User: How can a small protein grip a site that mixes exposed hydrophobic side chains with polar and charged ones? The target is an ArnR1-like winged helix-turn-helix domain-containing protein, and the binder is an 82-residue minibinder.

Target: MRLTEEELKFLEILSDGKKKTYVHIVKGFGLPLTPMAPTLTNRIAKRLIKLGLVKKAGILRDGFVITKKGLQVLRDREF

Starting binder: MKITEKGNTIIFSEKNPETGVLVIVRKPEDEPYIDIRVYVEDKKGKRTLIYEAEGPKRFFDDEDIKGVVSFLLELATIKLNQ

Predicted complex (target, then binder):
Amino acid sequence: MRLTEEELKFLEILSDGKKKTYVHIVKGFGLPLTPMAPTLTNRIAKRLIKLGLVKKAGILRDGFVITKKGLQVLRDREF
Amino acid sequence: MKITEKGNTIIFSEKNPETGVLVIVRKPEDEPYIDIRVYVEDKKGKRTLIYEAEGPKRFFDDEDIKGVVSFLLELATIKLNQ
């Protein structure tokens, strides 16, 4: 499975298994805190969600959480 | 999140009831921009505008707008608590 640098960084931000909000992820990428930043976050997340590596989290779908499959992808790349 | 229609404008909004922060994004059918506003609403319902922006409508599908609302609601709440 070949992921872009941004997709890998997205997974790493989520790698502790906890739900992360848009603000947390935007800060993790060092993006400006503008309305465009959450839209860019969605673009990076789109394929990760389709591949089952990340899912939307929270009742309002206001954050993201890494899946077990996503954690395995990170683990496999370290070796 | 509340999604309503008024005329030919779709309105996305959410309020944090603890802080009074209110985010409103308007998506008009016949304009090329979305309108983004953040207010703080007091107990009497008086709104004070604290942030206003426009964005190109073609960059923001409905899921993107929901993300903007959630992001700004959290960000404004953080700044009020500092």

Expert: It has to cover the greasy surface while giving buried polar groups partners to replace water. All the structures and binding outcomes here are computed, not measured.

User: Suppose the first round brings G55L in the binder's fifth strand, F59D in a loop and G67S in its helix. Would it become a poorer binder?

Expert: No, a better one is predicted. L55 reaches target P35, which glycine did not. D59 rests against target M36, which phenylalanine only grazed. S67 turns a glancing approach into packing on target Y22 and a hydrogen bond to target N42. All three carry forward, though this round cannot divide the credit.

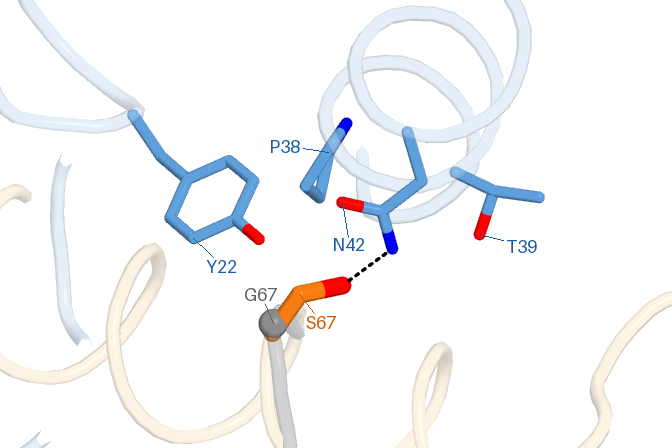
G67S beside target Y22, P38, T39 and N42, with the old side chain gray, the new one orange and target residues blue. Here and below, any dashes link polar atoms that lie close in one sampled model; some don't hold up in repeat predictions, and the text doesn't count them.

User: Is T4I, in the first strand, a downgrade from the best design so far?

Expert: No, essentially a lateral move in the prediction. Neither side chain keeps contact with the target, so the added hydrophobicity has nothing there to cover. T4 stays.

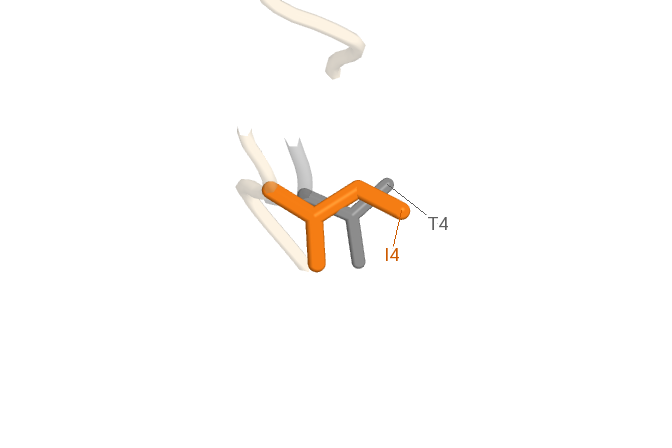
T4I, with no target residue near enough to draw.

User: Does L72F, in the helix, strengthen, weaken or preserve binding?

Expert: It preserves it, by this estimate. The ring reaches target P35, which leucine did not, and binder F60 and S70 pick up packing too. The contacts don't explain why this brings no gain. L72 stays.

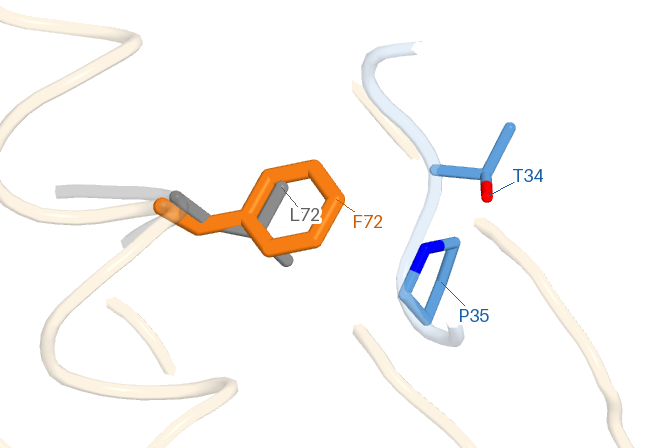
L72F near target T34 and P35.

User: Would the loop mutation K43E make a poorer binder?

Expert: No, it is modelled as about as good as before. The charge reverses, but neither residue has a steady partner on the target. K43 stays.

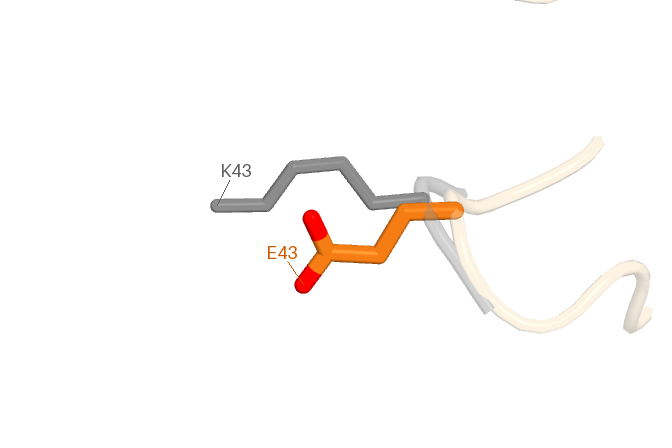
K43E, with no target residue in drawing range.

User: Should L75F, in the helix, count as a downgrade?

Expert: Yes, a large predicted downgrade. Leucine sits against target L33, whereas with phenylalanine no reliable binding arrangement emerges. The rigid ring may be too bulky for this spot. L75 stays.

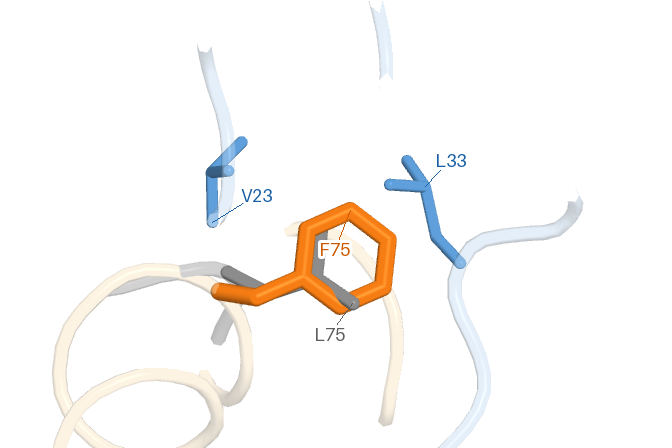
L75F with target V23 and L33.

User: What is your estimate for L75V?

Expert: It weakens binding, by this estimate. Valine still touches target L33, but it is shorter and branches near the backbone, so it probably fits less snugly. Leucine is kept, apparently for its shape as well as its hydrophobicity.

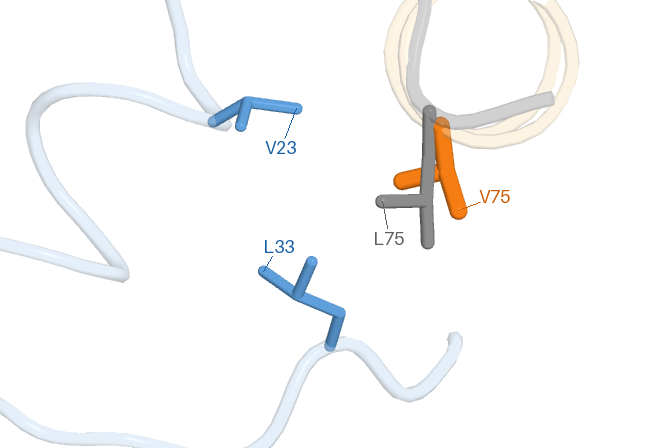
L75V with target V23 and L33.

User: Suppose F71M were present in the helix. Would binding suffer?

Expert: Yes, badly, the prediction says. F71 nestles among target Y22, V23, V26, L33, T34 and P38. Methionine keeps Y22, L33 and P38 but loses the rest, despite new packing by binder F60 and V68. A slim, flexible chain seems unable to fill the space a broad ring does. F71 stays.

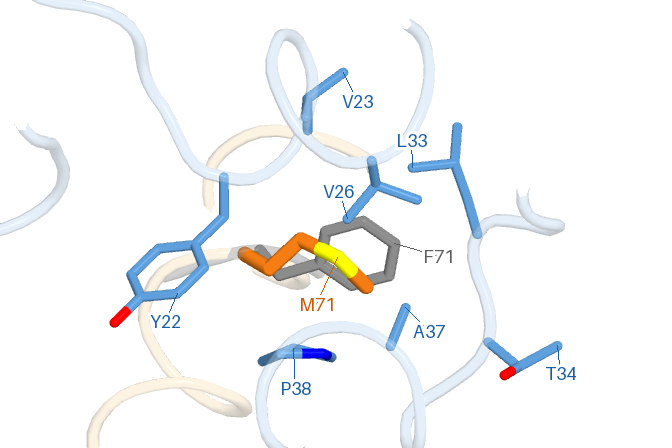
F71M among target Y22, V23, V26, L33, T34, A37 and P38.

User: Is the reversal S67G a step down?

Expert: Yes, a predicted downgrade. Glycine gives up the packing on target Y22 and the hydrogen bond to target N42. Binder E63 and S70 make new contacts, evidently without compensating. This isolates one of the first round's mutations and suggests that serine earns its place, so it stays.

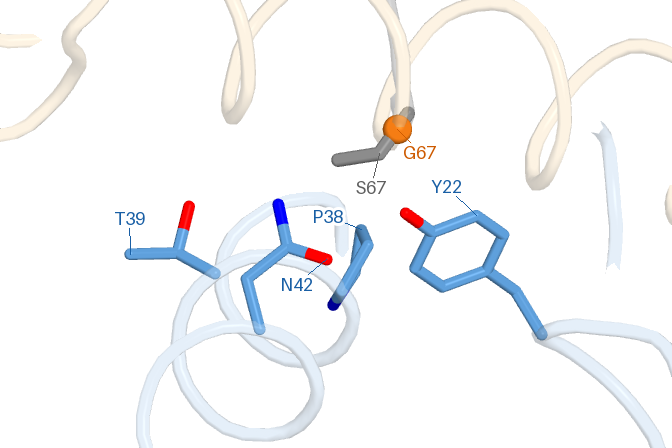
S67G beside target Y22, P38, T39 and N42.

User: Does T77D, further along the helix, strengthen or weaken binding?

Expert: It strengthens it, by this estimate. Threonine had no lasting contact, while aspartate forms a salt bridge with R61 in a target loop. Binder E63 also pairs with target K56, and binder S70 packs on target D62 and hydrogen-bonds to its backbone. Complementary charge plausibly settles this edge of the interface. D77 joins the best design so far.

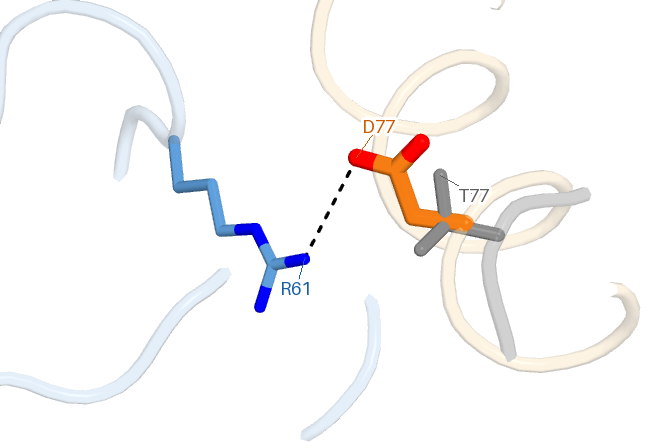
T77D with target R61.

User: Would N16L in the second strand, with F71V and L75A in the helix, make a poorer binder?

Expert: Yes, a far poorer one is predicted, with no dependable placement on the target. N16 only brushed target L60, but F71 and L75 covered the hydrophobic patch around target L33. Shrinking both is a likely cause, though no single mutation can be blamed. None is kept.

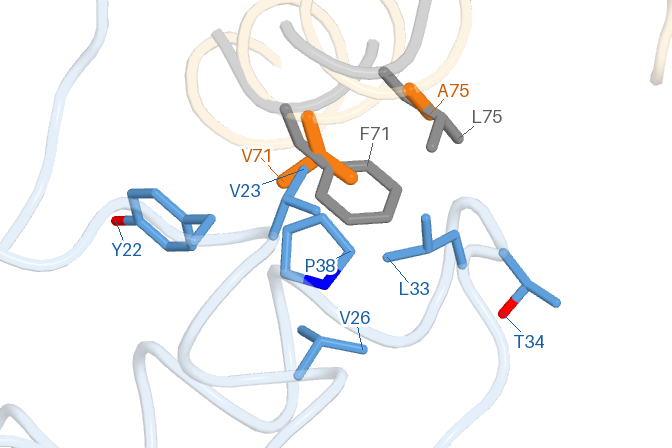
F71V and L75A with target Y22, V23, V26, L33, T34 and P38.

User: Is F71T alone a downgrade?

Expert: Yes, a severe one in the prediction, and the complex becomes uncertain. Small, polar threonine presumably cannot replace the ring's packing between target Y22, L33 and their neighbours. F71 stays.

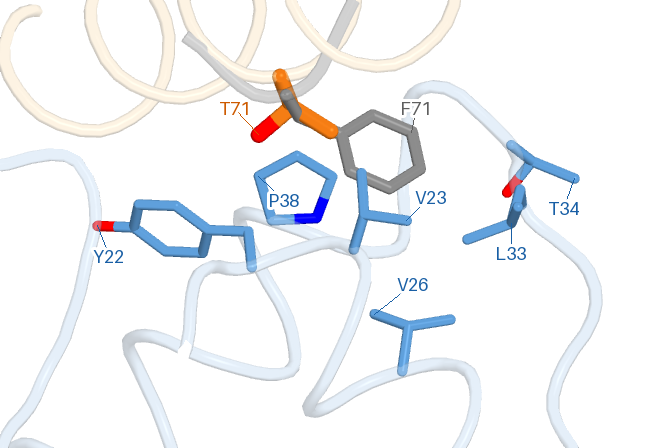
F71T with target Y22, V23, V26, L33, T34 and P38.

User: What do you estimate for L55W in the fifth strand, F60Q in the loop and D64R in the helix together?

Expert: Greatly weakened binding, by this estimate, with no credible docked structure. L55 lay on target P35 and F60 on target M36, while D64 engaged target T39, N42 and R43. Crowding, lost hydrophobic cover or repulsion from R43 could each contribute. All three are dropped.

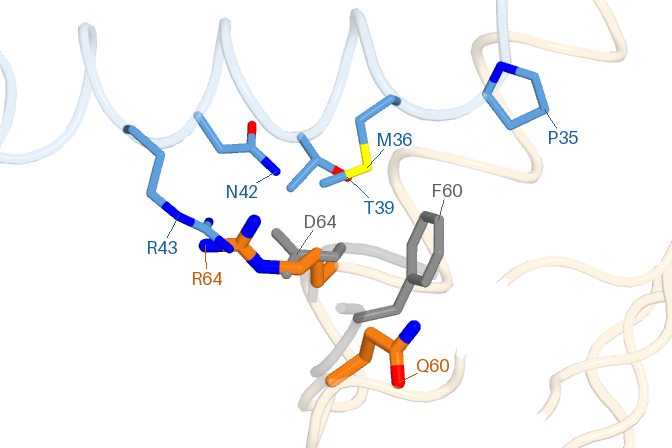
D64R and F60Q, laid onto the earlier design's pose, with target P35, M36, T39, N42 and R43.

User: Suppose the fifth strand carried Y51L. Would the binder be poorer?

Expert: Yes, much poorer, as modelled. Tyrosine lies against target P35, and leucine loses that contact. Aromatic faces pair well with proline rings, and leucine probably lacks the reach and flat surface. Y51 stays.

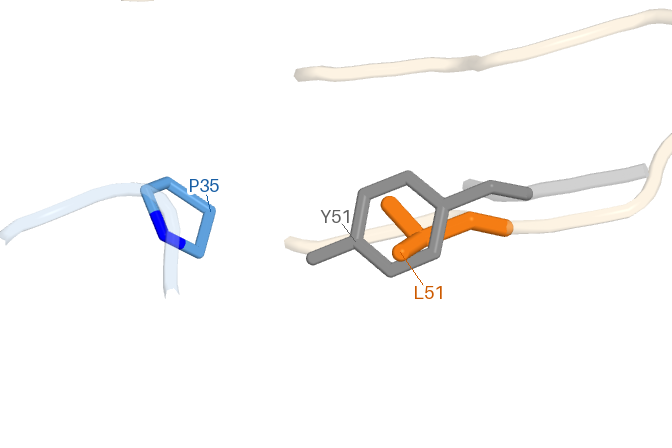
Y51L with target P35.

User: Is E52R, next door, a downgrade?

Expert: No, it is predicted to be a sideways move. Neighbouring strand residues generally point opposite ways, and neither glutamate nor arginine engages the target here. E52 stays.

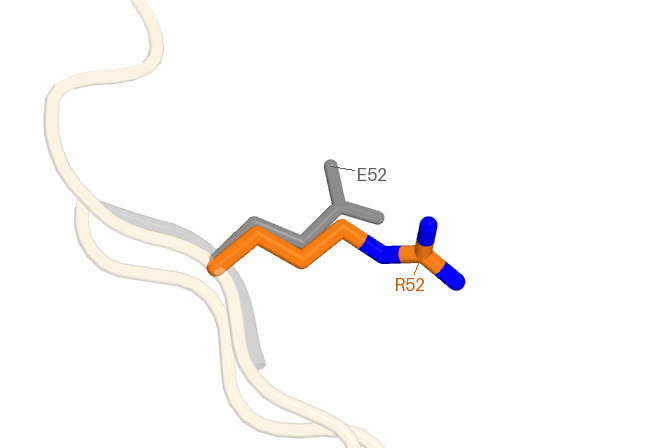
E52R, with no target residue close enough to show.

User: Does D64T strengthen, weaken or preserve binding?

Expert: It weakens it sharply, by this estimate. Threonine still touches target T39 but loses the hydrogen bond to target N42 and the salt bridge to target R43. Some contacts appear elsewhere, but binder E63, V68 and F71 let go of target K56, P35 and V26, respectively. The carboxylate may help position the whole helix, so D64 stays.

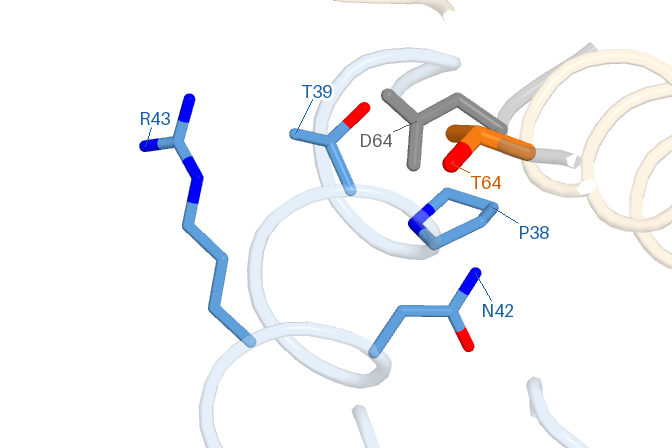
D64T with target P38, T39, N42 and R43.

User: Would E14N and Y51H in the strands, plus L73F in the helix, make a poorer binder?

Expert: Yes, the model makes it far poorer. N14 trades packing on target L60 for a hydrogen bond to its backbone, and F73 settles on target L60 and R61, where leucine made little contact. H51, however, loses target P35. That echoes Y51L and may be the cause, though this round doesn't isolate it. None is kept.

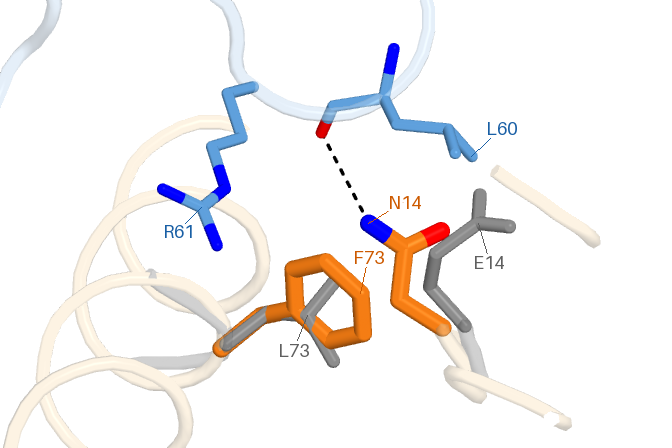
L73F and E14N with target L60 and R61.

User: Should N16D be considered a downgrade?

Expert: No, a predicted upgrade. Asparagine merely skimmed target L60, whereas the similarly sized aspartate forms a salt bridge with target R61. Binder S67 also gains a hydrogen bond to target Y22. The arginine seems to welcome another acid alongside binder D77. D16 carries forward.

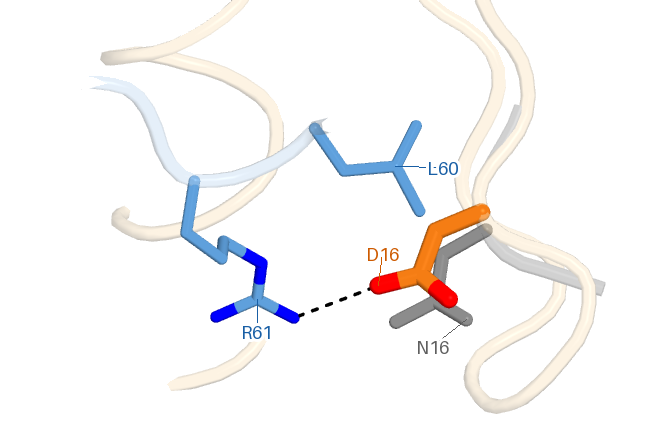
N16D with target L60 and R61.

User: What is your estimate for F71A?

Expert: Much weaker binding, by this estimate, and no trustworthy pose. A methyl group would leave the space between target Y22, V26 and L33 largely empty, consistent with the other replacements of this ring. F71 stays.

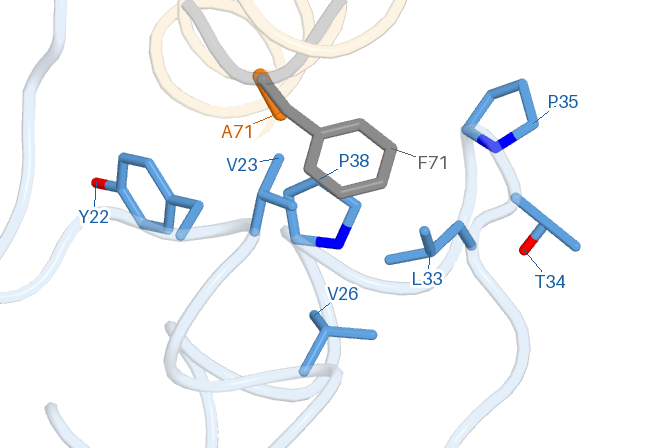
F71A with target Y22, V23, V26, L33, T34, P35 and P38.

User: Which design is best overall, and what does this target want?

Expert: It is the one with N16D, G55L, F59D, G67S and T77D, predicted to bind far better than the start, with a confidently modelled interface.

Final binder: MKITEKGNTIIFSEKDPETGVLVIVRKPEDEPYIDIRVYVEDKKGKRTLIYEAELPKRDFDDEDIKSVVSFLLELADIKLNQ

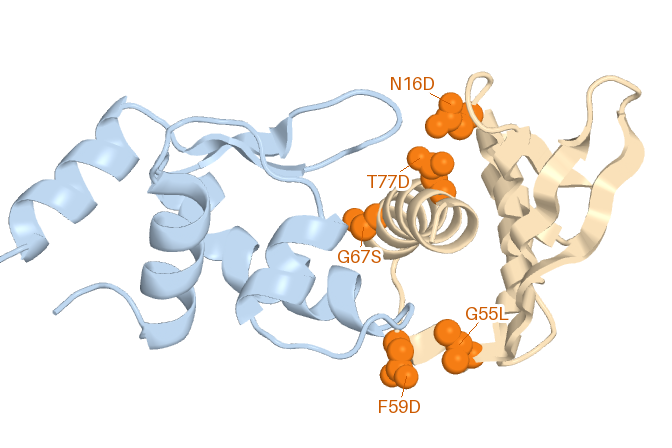
The final complex, with the target pale blue, the binder pale orange and side chains that differ from the start as orange spheres.

The predictions favor a closely fitted hydrophobic centre. On the binder, that means a broad aromatic ring at F71, leucine at 75 against target L33, and tyrosine at 51 against target P35. Binder I36, L55 and V68 also surround that proline, and F60 covers target M36, though their individual contributions are untested.

Around the centre, they favor matched polar groups. Binder S67 offers a small hydroxyl to target Y22 and N42. Binder D64 engages target T39 and N42, although its salt bridge to target R43 is absent from the final model. Acids at binder positions 16 and 77 pair with target R61.

They argue against shrinking F71, resizing L75, replacing Y51 with a smaller residue, or removing the hydroxyl at 67 or the carboxylate at 64. Mutations away from the interface bring no predicted benefit, and even an added contact, as with L72F, need not help.